Side-chain replacements in a minibinder against a lipocalin-like protein

The target is a lipocalin-like domain-containing protein from Ekhidna.

Target sequence: MKKLYKMLMLAGVVFLSYSCSETSAPTPTQMAPGEWEVAEVFVNGQTQGSTDLFTRFILERDGSFVLEDENGIFFAGTWTASTSQLTLSAADGTVFDFTIIYQSYTKMQLLQAISNAGATLEIRYLLNNRFDNEDY

Starting binder sequence: SEEEERRRREVVRLLEEYLEKHGDELSEEAKEELRKAIEHLRRGERRAYFKAVMVFISKLKNQPFLMDGVVEILRYGSAGKLKKLISKQ

Predicted structure:
């Protein structure tokens, strides 16, 4: 019984840690608004640099978005966010679905993934909110 | 420059080869976006090319997969990867 008691105490500590983390955390929709600068882009794990695809994801509280490159607006439309997903619906009808890998008020990682039967295309974006004093 | 033109033509050639060999595995919508991307790149319209590439990627959801080939072409088709494509000549 000593091992079972120790295992139950360890499980209890882990559970209590999760319970503390369950305090009212902000939702994806609450954290999404911002001017998110692209720090890095990876395609299937290989860095692409940040300057050739997008430079900034601007998500407004009214649900509008703009994706910019260094020359200005690249796409524009509306966004929604839910648990683990950010969706950008561009005005031209294009829909970008991202998995939210990590999200806070200051940092966000987005993943576009398409996979079937062992073949994958994964594009990962590292984003810093403009109001963040600490970059990736 | 002449070097950049050579790189651009090589990427166009690779994308046309992909479309010819594997185009039947794409939806018509994805094929159309890839054709647009190729035409923009042929004309040297880099911004419009990348825009069409991103729309193409958005159309690949639920498509039959030849992703390794697509990933390599798209990676070499970006401005940041054209040097790598040319250096393998």
């Amino acid at each position: 019984m000593k091992k079972l008691y120790k295992m139950l105490m360890l499980a209890g500590v882990v559970f209590l840690s999760y319970s503390c983390s369950e305090t009212s955390a902000p939702t994806p929709t609450q954290m999404a608004p911002g001017e998110w600068e692209v720090a890095e882009v990876f395609v299937n794990g290989q860095t692409q640099g940040s300057t050739d695809l997008f430079t900034r994801f601007i998500l407004e509280r009214d649900g509008s978005f703009v994706l910019e490159d260094e020359n200005g607006i690249f796409f524009a439309g509306t966004w929604t966010a839910s648990t683990s997903q950010l969706t950008l619906s561009a005005a031209d009808g294009t829909v970008f679905d991202f998995t939210i890998i990590y999200q806070s008020y200051t940092k966000m990682q987005l993943l576009q993934a398409i996979s079937n039967a062992g073949a994958t295309l994964e594009i990962r974006y590292l984003l810093n909110n403009r109001f963040d004093n600490e970059d990736y | 420059s002449e070097e950049e033109e050579r790189r651009r033509r090589e990427v166009v050639r690779l994308l046309e080869e992909y479309l010819e060999k594997h185009g039947d595995e794409l939806s018509e919508e994805a094929k159309e976006e890839l054709r647009k991307a190729i035409e923009h790149l042929r004309r040297g319209e880099r911004r419009a090319y990348f825009k069409a590439v991103m729309v193409f990627i958005s159309k690949l959801k639920n498509q039959p997969f030849l992703m390794d080939g697509v990933v390599e072409i798209l990676r070499y088709g970006s401005a940041g990867k054209l040097k790598k494509l040319i250096s393998k000549q």

Every structure and binding effect described here is a computational prediction, not a measurement.

The first mutant combines F65M, M67D and V71A. In the starting binder, our initial reference, loop residue F65 lies against the target's I114, S115 and N116, while in helix 4, M67 covers A119, T120 and L121, and V71 grazes V43, N44 and L121. When you put these replacements into the binder, predicted affinity falls. The complex cannot be placed reliably, so there are no new contacts to read. A carboxylate beside the target's L121 is a plausible liability, but the other changes also remove hydrophobic surface.

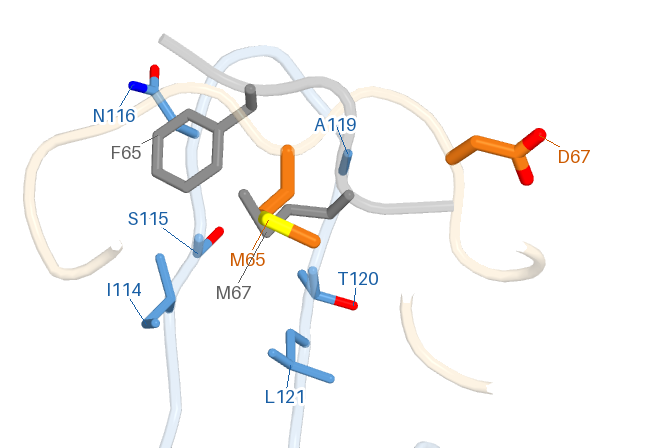
F65M and M67D beside target residues I114 to N116 and A119 to L121, with old side chains gray, new ones orange and the target's residues blue. Each close-up shows one of several predicted models, with close polar atoms joined by dashes; the text counts only contacts that most of the models share.

Next come M54L, M67N and V71W. The binder's M54, in helix 3, rests on the target's F54 and F75, while M67 and V71 share L121. Here's the takeaway: predicted binding deteriorates badly. No trustworthy binding mode emerges. Position 67 has again turned polar, though the branched leucine or the bulky tryptophan could equally be at fault.

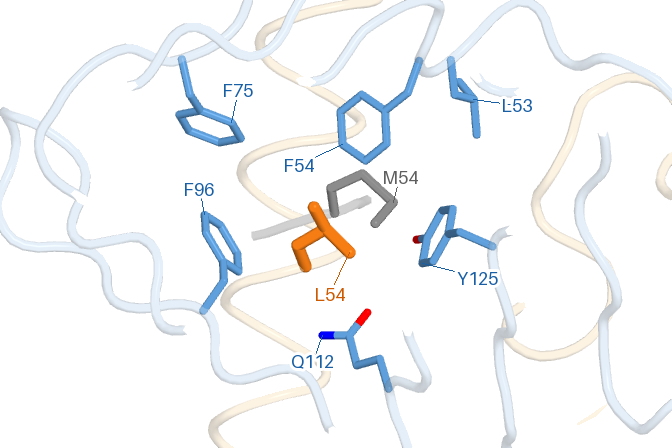
M54L among target residues L53, F54, F75, F96, Q112 and Y125.

I57M changes a helix 3 residue that leans on the target's L121. According to the prediction, this mutant binds worse than the reference. Its position on the target is uncertain. Methionine is still hydrophobic, so I suspect the compact, branched shape of isoleucine matters here.

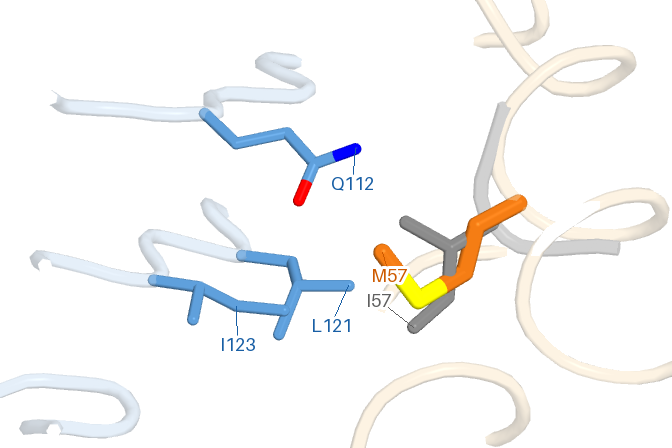
I57M near target residues Q112, L121 and I123.

R47G removes a helix 3 arginine that forms a salt bridge with the target's D69, hydrogen-bonds to the backbone of I73 and lies along N71 and F74. If R47G is engineered into this binder, the target is expected to find it a much looser partner. The model no longer settles on a docked arrangement. Glycine can supply none of those side-chain interactions and may also weaken the helix.

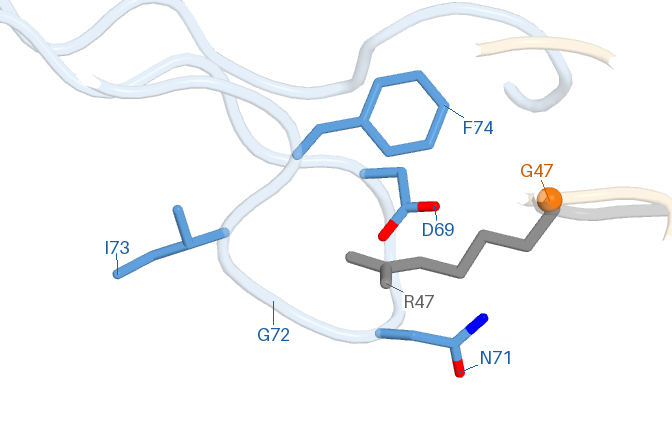
R47G, overlaid on the reference pose, with target residues D69 and N71 to F74.

Now take F50K, L66R and M67L. The binder's F50, in helix 3, touches the target's F74, loop residue L66 has no persistent contact, and M67 spans A119 to L121. Here is the call: predicted binding is sharply up. K50 stays against F74, forms salt bridges with D52 and D69, and hydrogen-bonds to the backbone of D52. R66 remains unengaged, and L67 keeps L121. Elsewhere, the binder's F65 gains T120 and its L74 gains L53, while its R75 no longer lies against Q46.

Lysine seems well suited to this spot, with a hydrocarbon stem for the aromatic ring and a charged tip for the aspartates. Still, the three replacements arrive together and none can claim the gain alone. All are carried forward in the new reference.

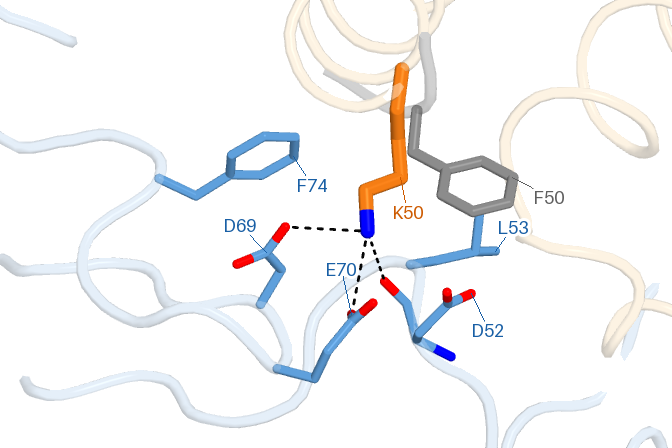
F50K with target residues D52, L53, D69, E70 and F74.

The next mutant carries N62D, S78G and A79F. Binder loop residues N62 and A79 brush the target's N116 and D52, respectively, and S78, in helix 4, sits against L53. The prediction for this trio: a worse binder. D62 loses its contact, G78 only skims D52, and F79 takes over L53. New interactions appear, including a salt bridge from binder R46 to target D52, but the F65 contact with T120 and the L74 contact with L53 disappear. Glycine may loosen the end of the helix, although the contacts give no clear cause.

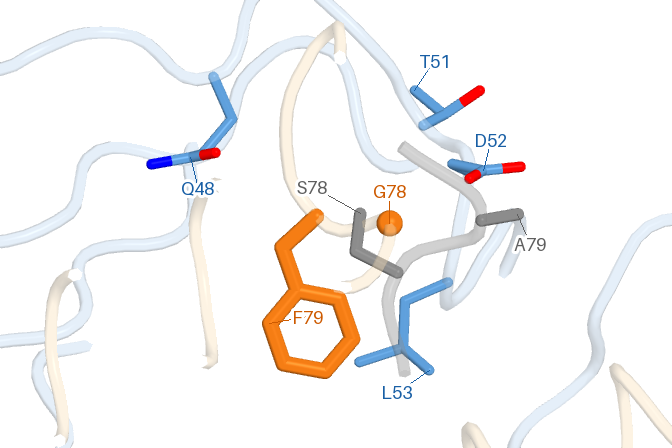
S78G and A79F near target residues Q48, T51, D52 and L53.

R47K keeps the positive charge at position 47. In the current reference, the arginine pairs with the target's D69, lies along N71 and F74, and hydrogen-bonds to the backbones of G72 and I73. When you put R47K into the binder, computed affinity falls steeply. Lysine retains I73 and F74 but loses the salt bridge, G72 and N71, and the binder's K50 no longer rests against D69. Taken with R47G, this suggests the site needs arginine's long reach and flat guanidinium group, which can donate hydrogen bonds in several directions.

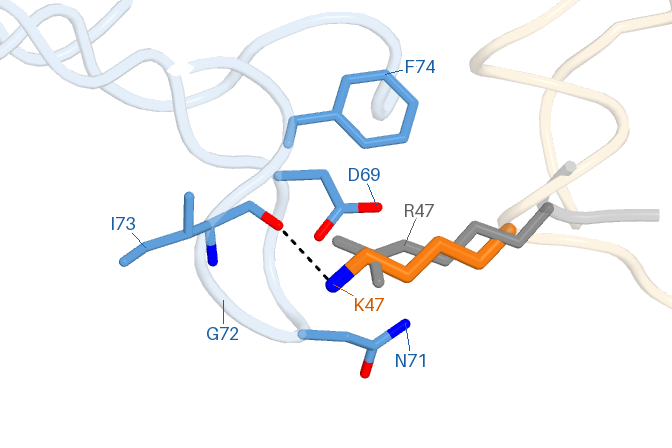
R47K with target residues D69 and N71 to F74.

I57Q returns to the binder isoleucine that contacts the target's L121. The takeaway here is that modelled binding deteriorates severely, leaving no dependable structure of the complex. A polar amide is probably a poor partner for leucine. Together with I57M, this suggests that both nonpolar character and shape count at position 57.

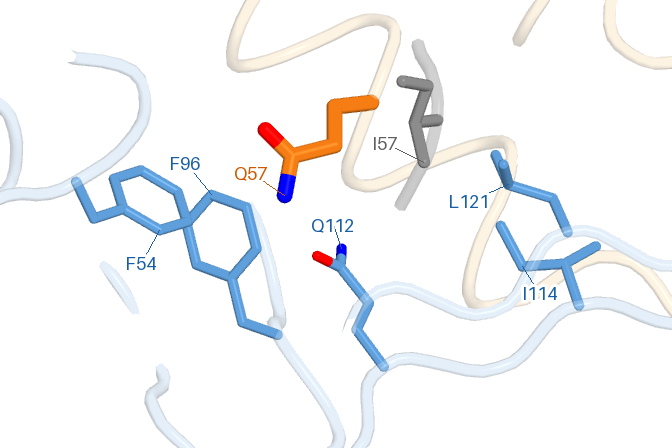
I57Q, overlaid on the reference pose, among target residues F54, F96, Q112, I114 and L121.

H40Y alters a helix 2 residue with no lasting target contact. According to the prediction, this mutant binds better than the reference. The tyrosine does not engage the target either, but the binder's C-terminal loop does: K81 forms a salt bridge with E70, L82 meets L53, and K83 meets Q48. The effect is presumably indirect, perhaps through the binder's own packing, and the contacts do not show how it travels. H40Y is kept, and this mutant becomes the reference.

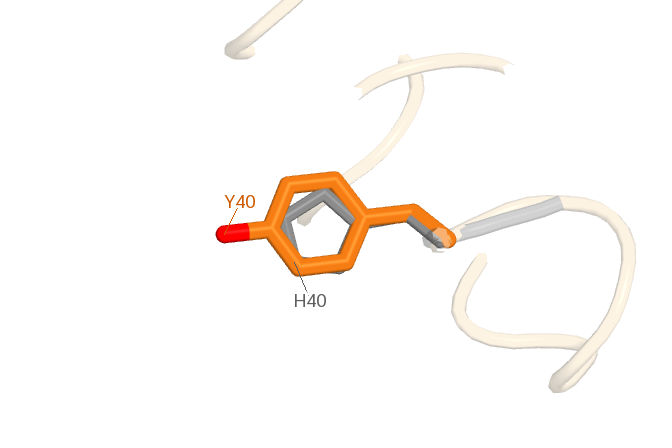
H40Y, with no target residue near enough to be drawn.

Consider N62A, S78D and L85F. The binder's N62 grazes the target's N116, S78 now only grazes D52 and L53, and L85, in the C-terminal loop, rests on V43 and N44. With these engineered in, the target is predicted to find the binder a far looser partner. None of the new side chains holds a contact. The binder's K50 loses its salt bridge to D52, I57 slips from L121 to I123, and F65 leaves S115. Repulsion between the new aspartate and the target's D52 could contribute, as could a poor fit for phenylalanine.

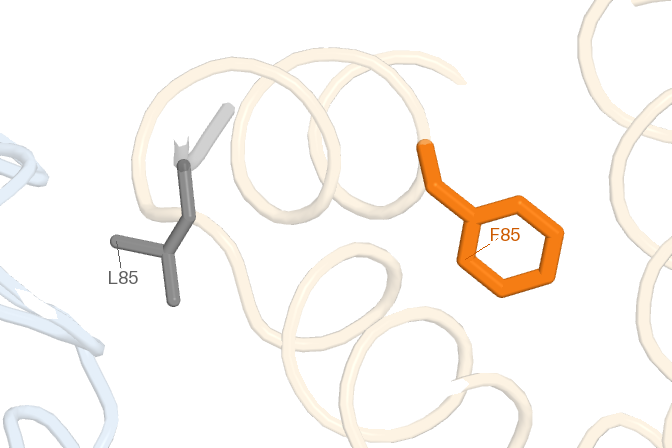
L85F, with the reference overlaid on the mutant's pose and no target residue within drawing range.

S58N enlarges a helix 3 serine that sits against the target's F96. The call is that predicted binding is down by a wide margin. Asparagine trades F96 for T94 and a hydrogen bond to the backbone of V95. Although the binder's M54 picks up F75, V55 loses T94, L60 loses I114, and K81 loses its salt bridge to E70. The larger side chain apparently disturbs how the binder seats, at a cost the hydrogen bond does not repay.

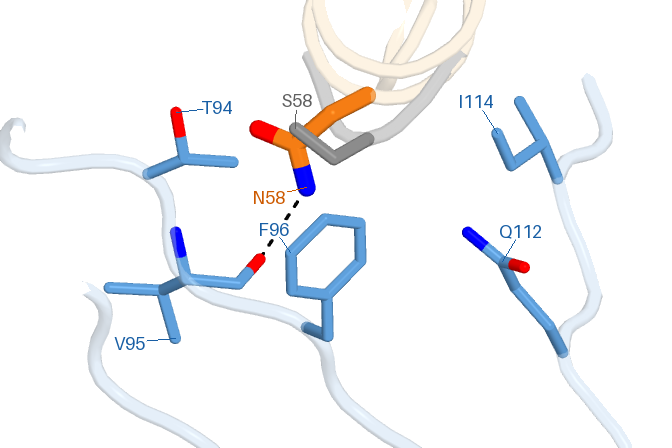
S58N with target residues T94, V95, F96, Q112 and I114.

Another mutant joins S58N to H22Y and E32R. The binder's S58 touches the target's F96, whereas H22 in helix 1 and E32 in helix 2 have no regular contact. The forecast for this combination: a much worse binder. Y22 and R32 stay clear of the target, and N58 again bonds to the V95 backbone, this time keeping F96. The target's E70 pairs with binder K50 instead of K81, and binder L85 loses N44. S58N does large damage alone, so it may be enough to explain this, and losing F96 is unlikely to be its whole problem.

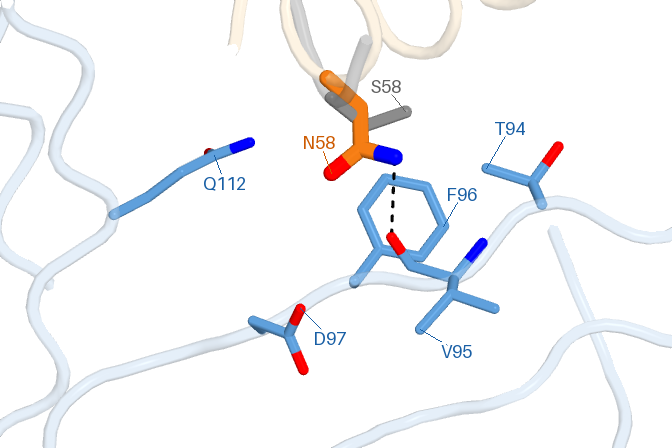
S58N with target residues T94 to D97 and Q112.

E33R reverses a charge in helix 2, where the glutamate has no stable contact with the target. Put E33R into the binder, and expected affinity drops sharply. The arginine finds no partner, yet the binder shifts, breaking the K50 salt bridge to target D52, the K81 salt bridge to E70 and the F65 contact with S115. Altered electrostatics within the binder might be responsible, but no local contact explains it.

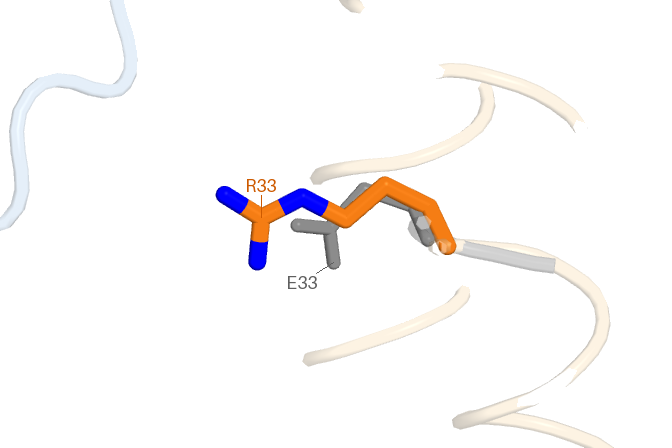
E33R, with no target residue close enough to show.

R75E reverses a charge in helix 4. This arginine touched the target's Q46 in the starting design but has no consistent partner in the reference. Here's the takeaway: computed binding deteriorates greatly. E75 is also unengaged, while binder residues L74 and L82 both leave L53, and K81 parts from E70. Added negative charge may be unwelcome facing an acidic target, or it may reposition the binder's C-terminal loop.

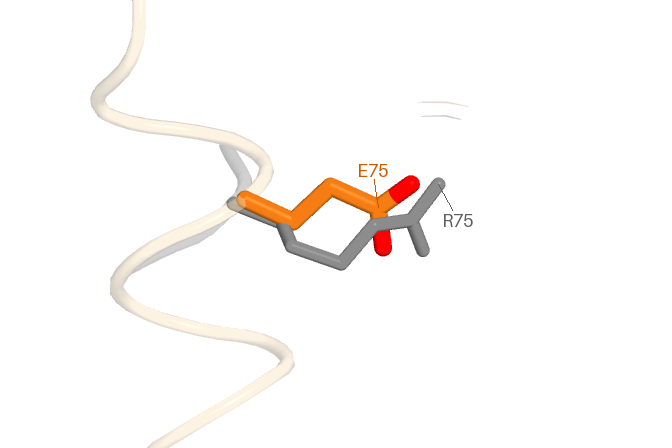
R75E, with no target residue near enough to appear.

V55F, V71I and L74H come together. The binder's V55, in helix 3, contacts the target's F75 and T94, and in helix 4, V71 skims L121 and L74 rests on L53. According to the prediction, this mutant binds far worse than the reference. No credible placement is found. Phenylalanine may crowd a site sized for valine, and histidine makes a hydrophobic contact more polar, but their effects cannot be separated.

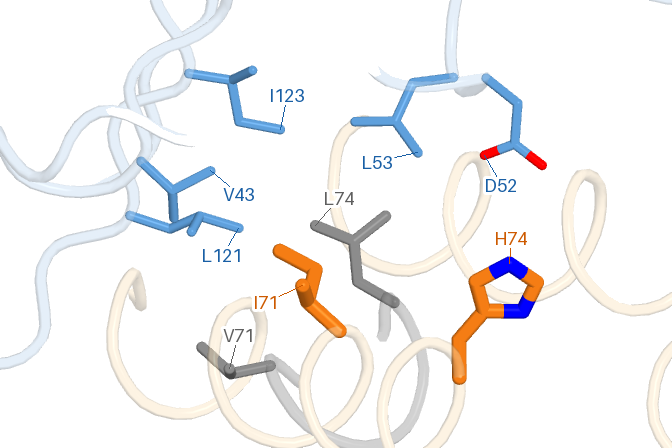
L74H and V71I, overlaid on the reference pose, with target residues V43, D52, L53, L121 and I123.

Then there are E33R, G44P and L85V. Neither E33 nor the binder's loop residue G44 holds onto the target, while L85 lies against V43 and N44. If these are engineered in, the target should, by prediction, find the binder a much looser partner. The docking is too uncertain to interpret. E33R is already very costly alone, so we cannot tell what proline's backbone restriction or valine's shorter reach adds.

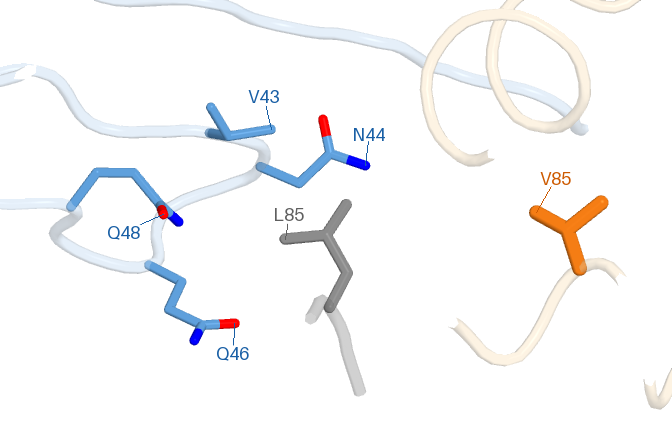
L85V, overlaid on the reference pose, near target residues V43, N44, Q46 and Q48.

The best design overall is the H40Y mutant, which also carries F50K, L66R and M67L. It is predicted to bind far better than the starting design, and its interface is modelled with confidence.

Final binder sequence: SEEEERRRREVVRLLEEYLEKHGDELSEEAKEELRKAIEYLRRGERRAYKKAVMVFISKLKNQPFRLDGVVEILRYGSAGKLKKLISKQ

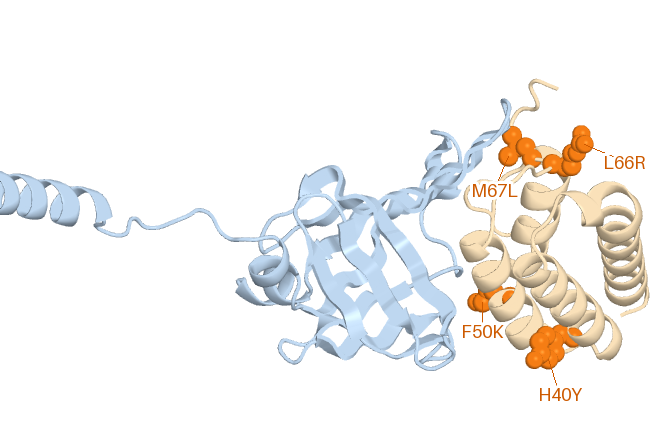
The whole final complex, with the target pale blue, the binder pale orange and side chains that differ from the start as orange spheres.

For this target, the predictions favor a binder that sets positive charges against the acidic patch around D52, D69 and E70. Binder position 47 wants arginine specifically, to reach the target's D69 and the backbone of G72 and I73. Lysines at 50 and 81 serve the same patch, K51 meets F74 and F75, and K61 pairs with D97, although none of these lysines is tested alone.

The favored design also fits hydrophobic side chains to the target's nonpolar surface: binder M54 on F54, V55 on F75 and T94, I57 and L67 on L121, L60 on I114, and F65 across I114 to N116 and A119 to L121. The binder's L74 and L82 cover L53, and L85 reaches V43 and N44. Position 57 prefers isoleucine to methionine or glutamine, and position 58 prefers the small serine to asparagine beside the target's F96.

The predictions argue against charge reversals at binder positions 33 and 75 and, less surely because they come with other changes, against polar residues at 67 and 74. They also favor tyrosine at 40, so even positions that never touch the target deserve care.